# Fitting a nanobody to an ABM domain-containing protein

How can one binder satisfy charged and oily groups that sit side by side? On this ABM domain-containing protein, a helical stretch mixes Lys77, Arg78 and Glu81 with nonpolar Ala80, Val84 and Ala85, near strands bearing Phe19 and Tyr97. Covering nonpolar surface is generally favorable, but polar groups stripped of water need new partners.

Target sequence: MSGHPARLDVRPPYYLVAFSSSRRPDLDGAAYARTAALMEQLVQRSPGYLGAESAAQGDKGITLSYWRDEASIREWKRNAEHLVAQQLGKEAWYAAYRTRVALVQREYGWEEEAAEAERDRRRE

Starting nanobody: QVQLQESGGGLVQAGGSLRLSCAASGRSISNYAMGWFRQAPGKEREFVATVSSSDGSIVYADFVKGRFTLSRDNAKNMVYLQMNSLKPEDTAVYYCGALKLGLGGGKPGPTLYWGQGTQVTVSS

Every structure and binding outcome here is computed, not measured. Numbering runs sequentially along each chain, without an antibody scheme. Each trial mutates the best nanobody so far, called the parent.

## CDR3 and CDR2 at the target's helices

What would you expect from isoleucine in place of Leu101 with arginine in place of Gly104, both in CDR3?

Prediction: Probably weaker binding. The parent's Leu101 rests against target Ala80 and Glu81, while Gly104 grazes target Phe19 and Thr63. The variant yields no reliable pose, and neither mutation can be blamed individually.

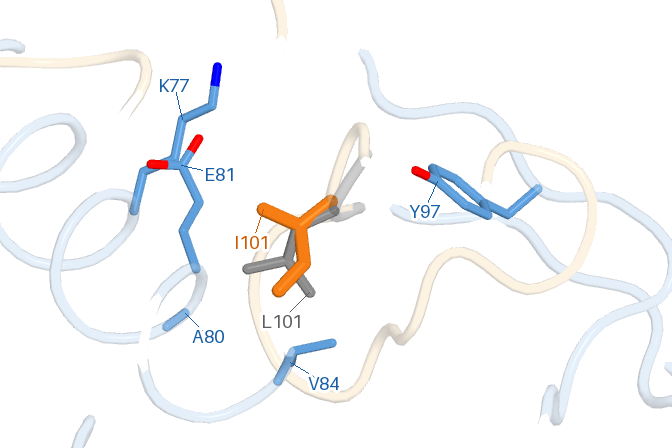
Isoleucine in place of Leu101 near target Ala80 and Glu81, with the old side chain gray, the new one orange and target residues blue. Only one of the repeated predictions is pictured each time, with dashes for its possible hydrogen bonds; the text goes by what most predictions agree on, which may be fewer bonds.

Would you keep or drop a variant with glycine in place of CDR2's Ser53 and tryptophan in place of Gly104?

Prediction: Drop it; modelled binding suffers. Ser53 hydrogen-bonds to target Lys77 and Glu81, and glycine lacks its hydroxyl. Tryptophan may also crowd the space at 104, but without a dependable pose both explanations are conjecture.

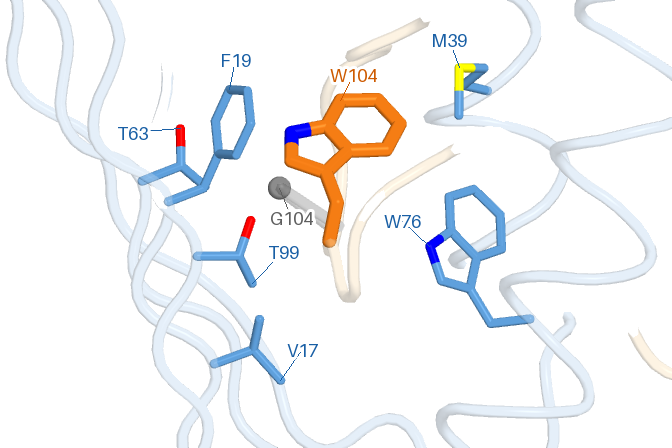
Tryptophan in place of Gly104, with target Val17, Phe19, Met39 and Trp76.

With only leucine in place of Ser53, does the nanobody bind less well than the parent?

Prediction: Yes, far less well, and no convincing pose emerges. Leucine puts a larger, nonpolar group beside target Lys77 and Glu81, plausibly depriving these charges of a hydrogen-bonding partner.

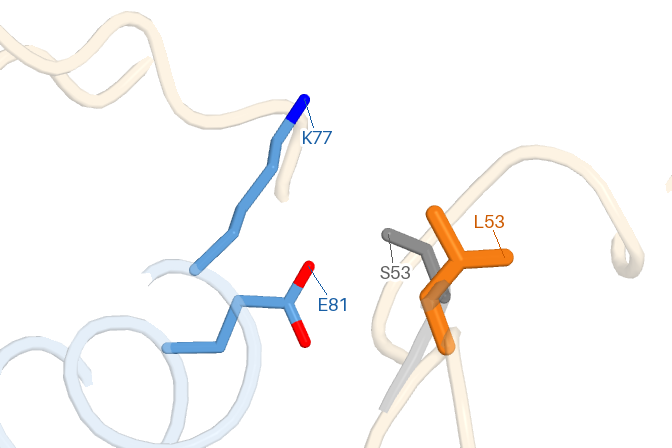
Leucine in place of Ser53, beside target Lys77 and Glu81.

## The middle of CDR3

What might methionine in place of Gly105 do to binding strength?

Prediction: Probably little or nothing. Glycine only brushes the target, whereas methionine lies against target Val43, Tyr49, Ala52 and Ser65. Binder Gly102 also gains a backbone hydrogen bond to target Thr99. The added contacts bring no clear benefit, so the parent stays.

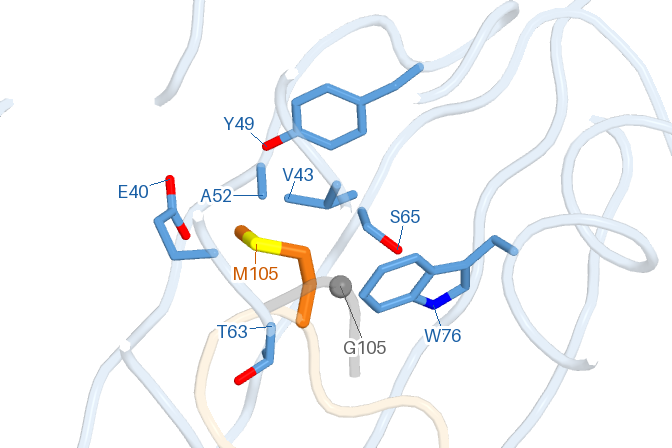
Methionine in place of Gly105, among target Val43, Tyr49, Ala52 and Ser65.

Is lysine in place of Pro108 one to keep or drop?

Prediction: Drop it; computed binding weakens. Proline nestles against target Tyr32, Thr35, Ala36 and Trp93, with a backbone hydrogen bond to Tyr94. The lysine variant has no trustworthy pose; a charge may be unwelcome in these largely nonpolar surroundings.

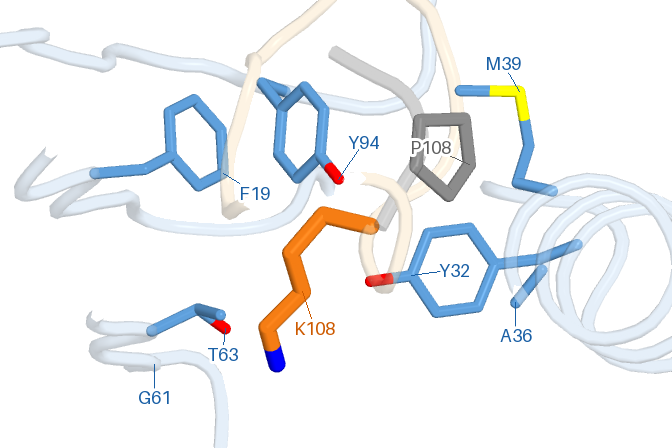
Lysine in place of Pro108, with target Tyr32, Ala36, Met39 and Tyr94.

Does isoleucine in place of Pro108 bind less well than the parent?

Prediction: No, it binds better and becomes the parent. Isoleucine trades proline's contacts for packing against target Met39. Binder Gly105 gains a backbone hydrogen bond to target Ser65, and binder Lys107 meets target Phe19, although some packing on target Arg78 and Val84 disappears. A nonpolar side chain without proline's backbone constraint may let the loop settle more favorably.

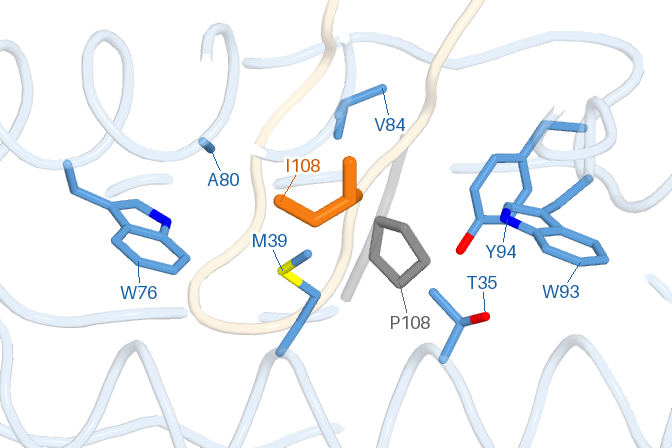
Isoleucine in place of Pro108, with target Met39, Ala80, Val84 and Trp93.

## Around target Glu81 and Val84

What would you expect from proline in place of Ser53 plus phenylalanine in place of CDR3's Leu99?

Prediction: Probably much weaker binding. Phenylalanine retains leucine's contacts with target Glu81 and Val84 and reaches Ala85 and Leu88. Proline, however, has neither a hydroxyl nor a backbone NH, and serine's hydrogen bonds to target Glu81 vanish. That loss is a plausible cause, though the mutations are not separated.

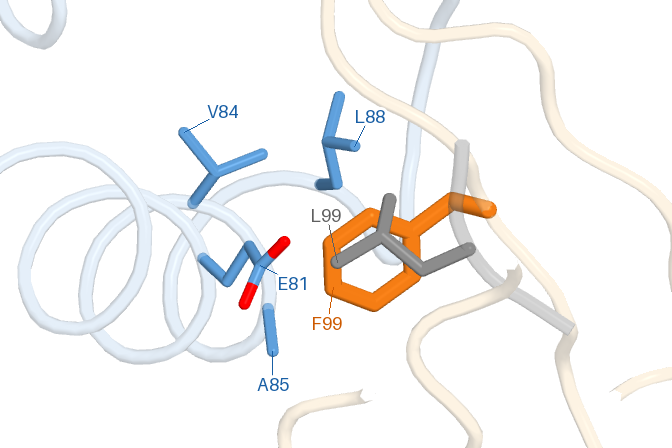
Phenylalanine in place of Leu99, with target Glu81, Val84, Ala85 and Leu88.

Would you keep valine in place of CDR1's Ala33, arginine in place of Gly102, valine in place of Leu103 and threonine in place of Ile108?

Prediction: Drop them; modelled binding suffers badly. Val33 still touches target Glu81, and Thr108 keeps target Met39 while adding Val84. Arg102 brings positive charge near target Lys77 and loses glycine's backbone hydrogen bond to target Tyr97. Val103 adds contact with target Trp76 but loses the backbone bond to Thr99. Repulsion and lost bonds could both contribute.

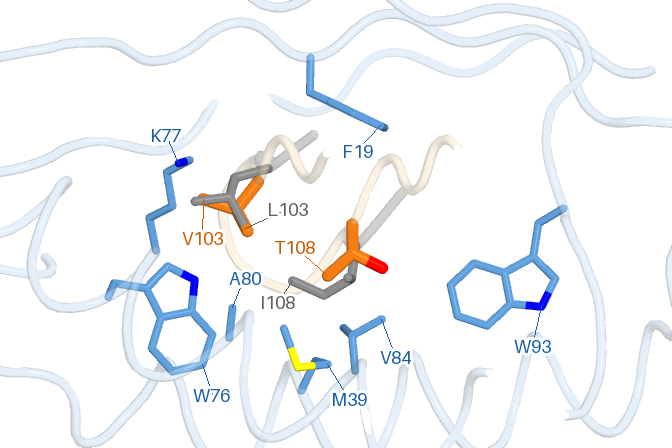
Valine in place of Leu103 and threonine in place of Ile108, with target Met39, Trp76, Lys77 and Val84.

Does threonine in place of Leu101 bind less well than the parent?

Prediction: Yes, less well. Leucine covers target Ala80 and Glu81, while the smaller, polar threonine only skims Lys77, Glu81 and Tyr97. Binder Leu103 also loses its backbone hydrogen bond to target Thr99. Despite gains elsewhere, position 101 seems to need nonpolar bulk.

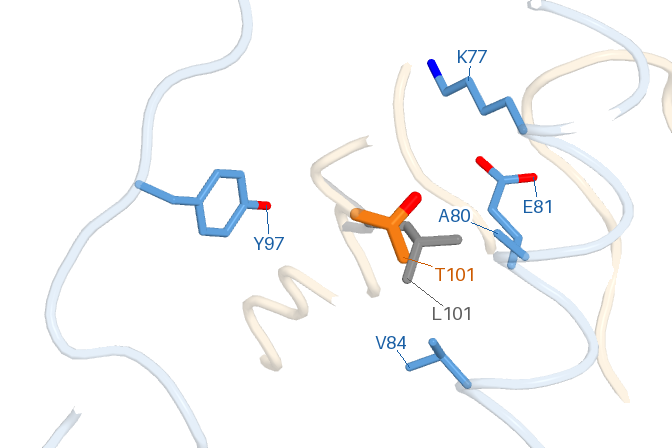
Threonine in place of Leu101, with target Lys77, Ala80, Glu81 and Tyr97.

What happens with aspartate in place of Ser53, tryptophan in place of Asp55, glutamate in place of Leu101 and phenylalanine in place of Thr111?

Prediction: Probably a large loss of binding, with no reliable pose. Ser53 and Leu101 both contact target Glu81, so acids there could repel it. Tryptophan cannot reproduce Asp55's salt bridge to target Arg78, while Thr111 has only a glancing contact with target Tyr97 to lose. No single cause is isolated.

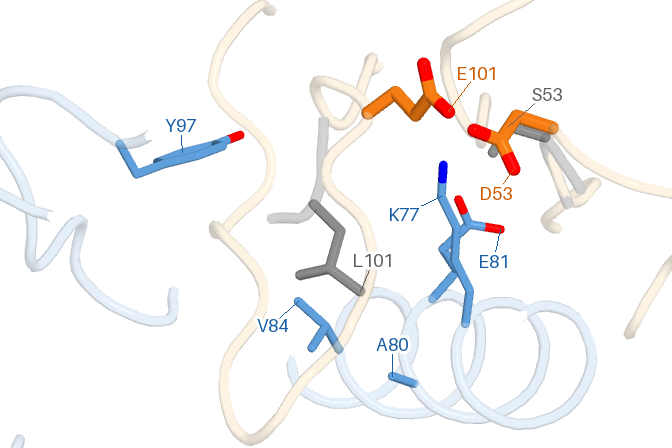
Glutamate in place of Leu101 and aspartate in place of Ser53, laid onto the parent's pose near target Lys77, Ala80 and Glu81.

## CDR3 between helix and strand

Would you keep isoleucine in place of Leu103 together with phenylalanine in place of Pro110?

Prediction: Keep them; computed binding improves, making this the parent. Ile103 preserves contact with target Lys77 and the backbone bond to Thr99, and adds Trp76. Phe110 exchanges proline's contact with target Trp93 for Val84 and Ala92. Better nonpolar packing from the pair may outweigh binder Gly109's lost backbone bond to target Tyr97.

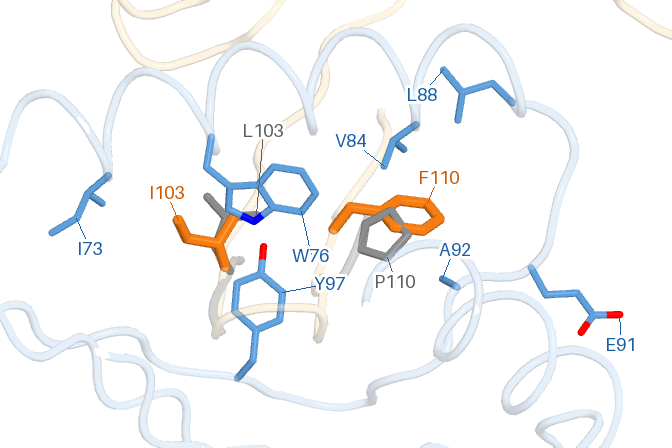
Isoleucine in place of Leu103 and phenylalanine in place of Pro110, with target Trp76, Val84, Leu88 and Ala92.

Does glutamate in place of Lys100 bind less well than the parent?

Prediction: No, about as well, and the parent stays. Both residues hydrogen-bond to target Tyr97 through the backbone, which may explain why reversing the side chain's charge matters so little.

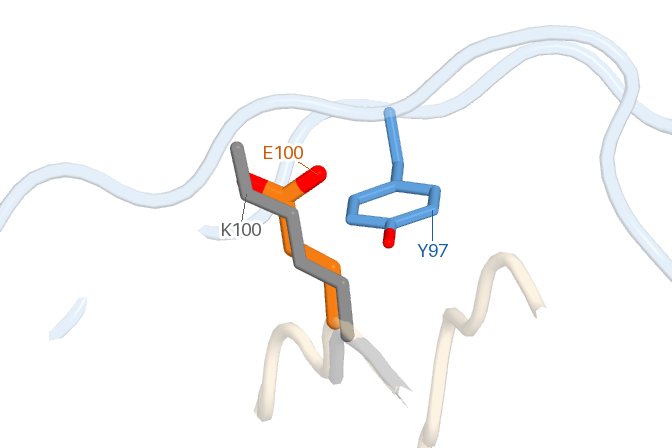
Glutamate in place of Lys100, beside target Tyr97.

What would you expect from isoleucine in place of Leu101 on its own?

Prediction: Probably stronger binding, and it is carried forward. Leucine touches target Ala80, Glu81 and Val84; isoleucine keeps Ala80 and Glu81 but swaps Val84 for Lys77. Its branching may fit better, though the contacts do not clearly explain the gain. This casts suspicion on Arg104 in the opening trial, but the parent has also changed since then.

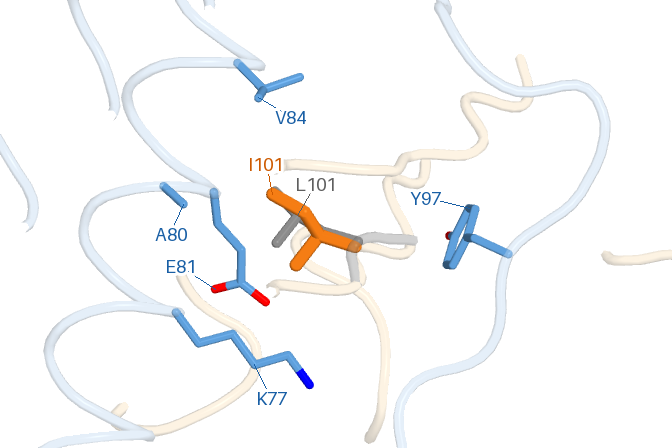
Isoleucine in place of Leu101, with target Lys77, Ala80, Glu81 and Val84.

## CDR2 and CDR3 together

Would you keep leucine in place of Thr50, valine in place of the binder's Ser54, glutamate in place of Lys100 and isoleucine in place of Leu112?

Prediction: Keep them; modelled binding improves, giving a new parent. Leu50 gives up threonine's hydrogen bond to target His82 and packs against Glu81, His82 and Ala85. Val54 leans on target Arg74, Lys77 and Arg78, where serine makes little contact. Glu100 bonds through its backbone to target Tyr97, and position 112 remains peripheral.

Elsewhere, binder Gly106 gains a backbone bond to target Glu40, while binder Ser57 loses its bonds to target His82. Fuller CDR2 packing, perhaps on the carbon stems of the charged residues, is a reasonable explanation, but the credit belongs to the set.

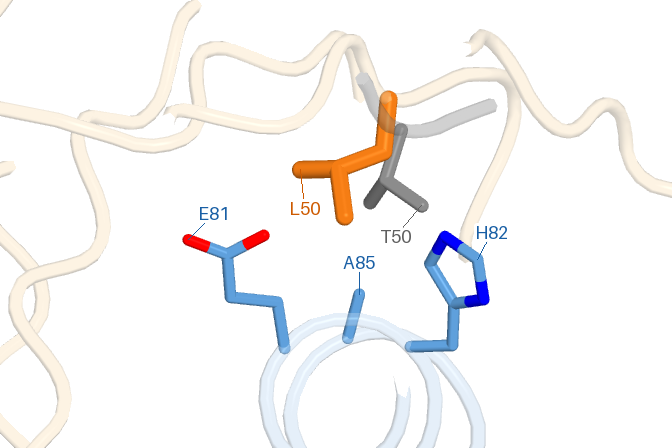
Leucine in place of Thr50, with target Glu81, His82 and Ala85.

With tryptophan in place of Val54, glutamine in place of Asp55, methionine in place of Gly105 and tyrosine in place of Gly109, does the nanobody bind less well?

Prediction: Yes, far less well, with no dependable pose. Glutamine lacks the charge for Asp55's salt bridge to target Arg78, and tryptophan may overfill valine's spot. Gly105 now bonds through its backbone to target Ser65 and Trp76, and Gly109 lies close to target Phe19, Tyr94 and Tyr97, so added bulk could disturb CDR3. Methionine alone is tolerated in the starting design, however, and the cause remains unresolved.

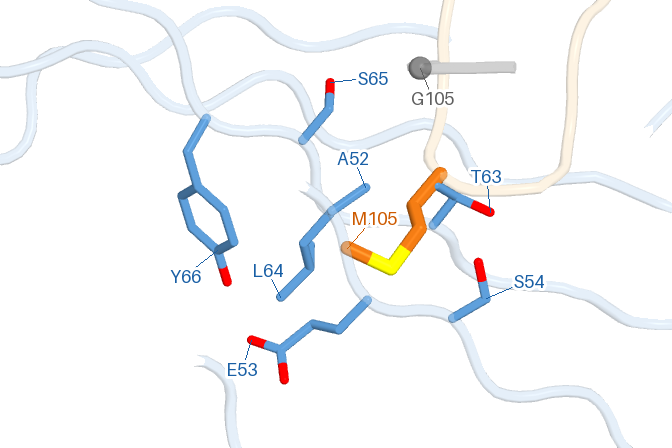
Methionine in place of Gly105, laid onto the parent's pose near target Ala52, Thr63 and Ser65.

## What this target wants

The best design carries Leu50, Val54, Glu100, Ile101, Ile103, Ile108, Phe110 and Ile112. It has a confidently modelled interface and is predicted to bind far better than the start.

Its sequence: QVQLQESGGGLVQAGGSLRLSCAASGRSISNYAMGWFRQAPGKEREFVALVSSVDGSIVYADFVKGRFTLSRDNAKNMVYLQMNSLKPEDTAVYYCGALEIGIGGGKIGFTIYWGQGTQVTVSS

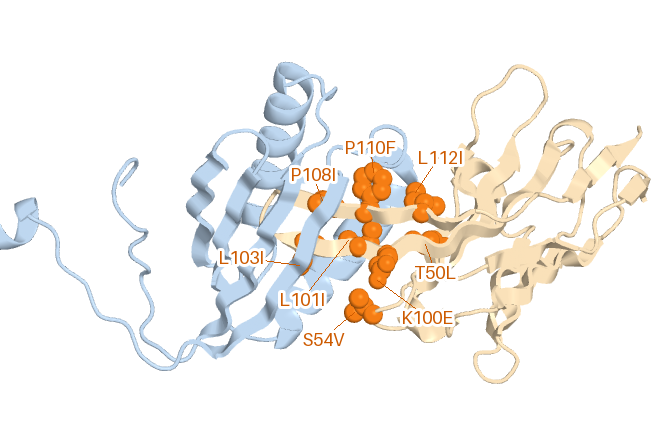
The whole final complex, with the target pale blue, the binder pale orange and side chains that differ from the start as orange spheres.

In CDR2, the predictions favor a small hydrogen-bonding serine at 53 for target Glu81 and aspartate at 55 for target Arg78, although Asp55 is never changed alone. Beside them, Leu50 and Val54 supply nonpolar packing.

In CDR3, they favor isoleucine at 101 against target Glu81 and Val84, and at 108 against target Met39 and Ala80. As a pair, Ile103 at target Trp76 and Phe110 at target Val84 and Leu88 also help. The loop's backbone bonds to target Glu40, Ser65, Tyr97 and Thr99 appear worth preserving, while position 100 accepts either charge.

The predictions discourage replacing Ser53, making 101 polar or putting lysine at 108. More tentatively, since the evidence comes from combined mutations, they argue against bulk at 104 and positive charge at 102, near target Lys77.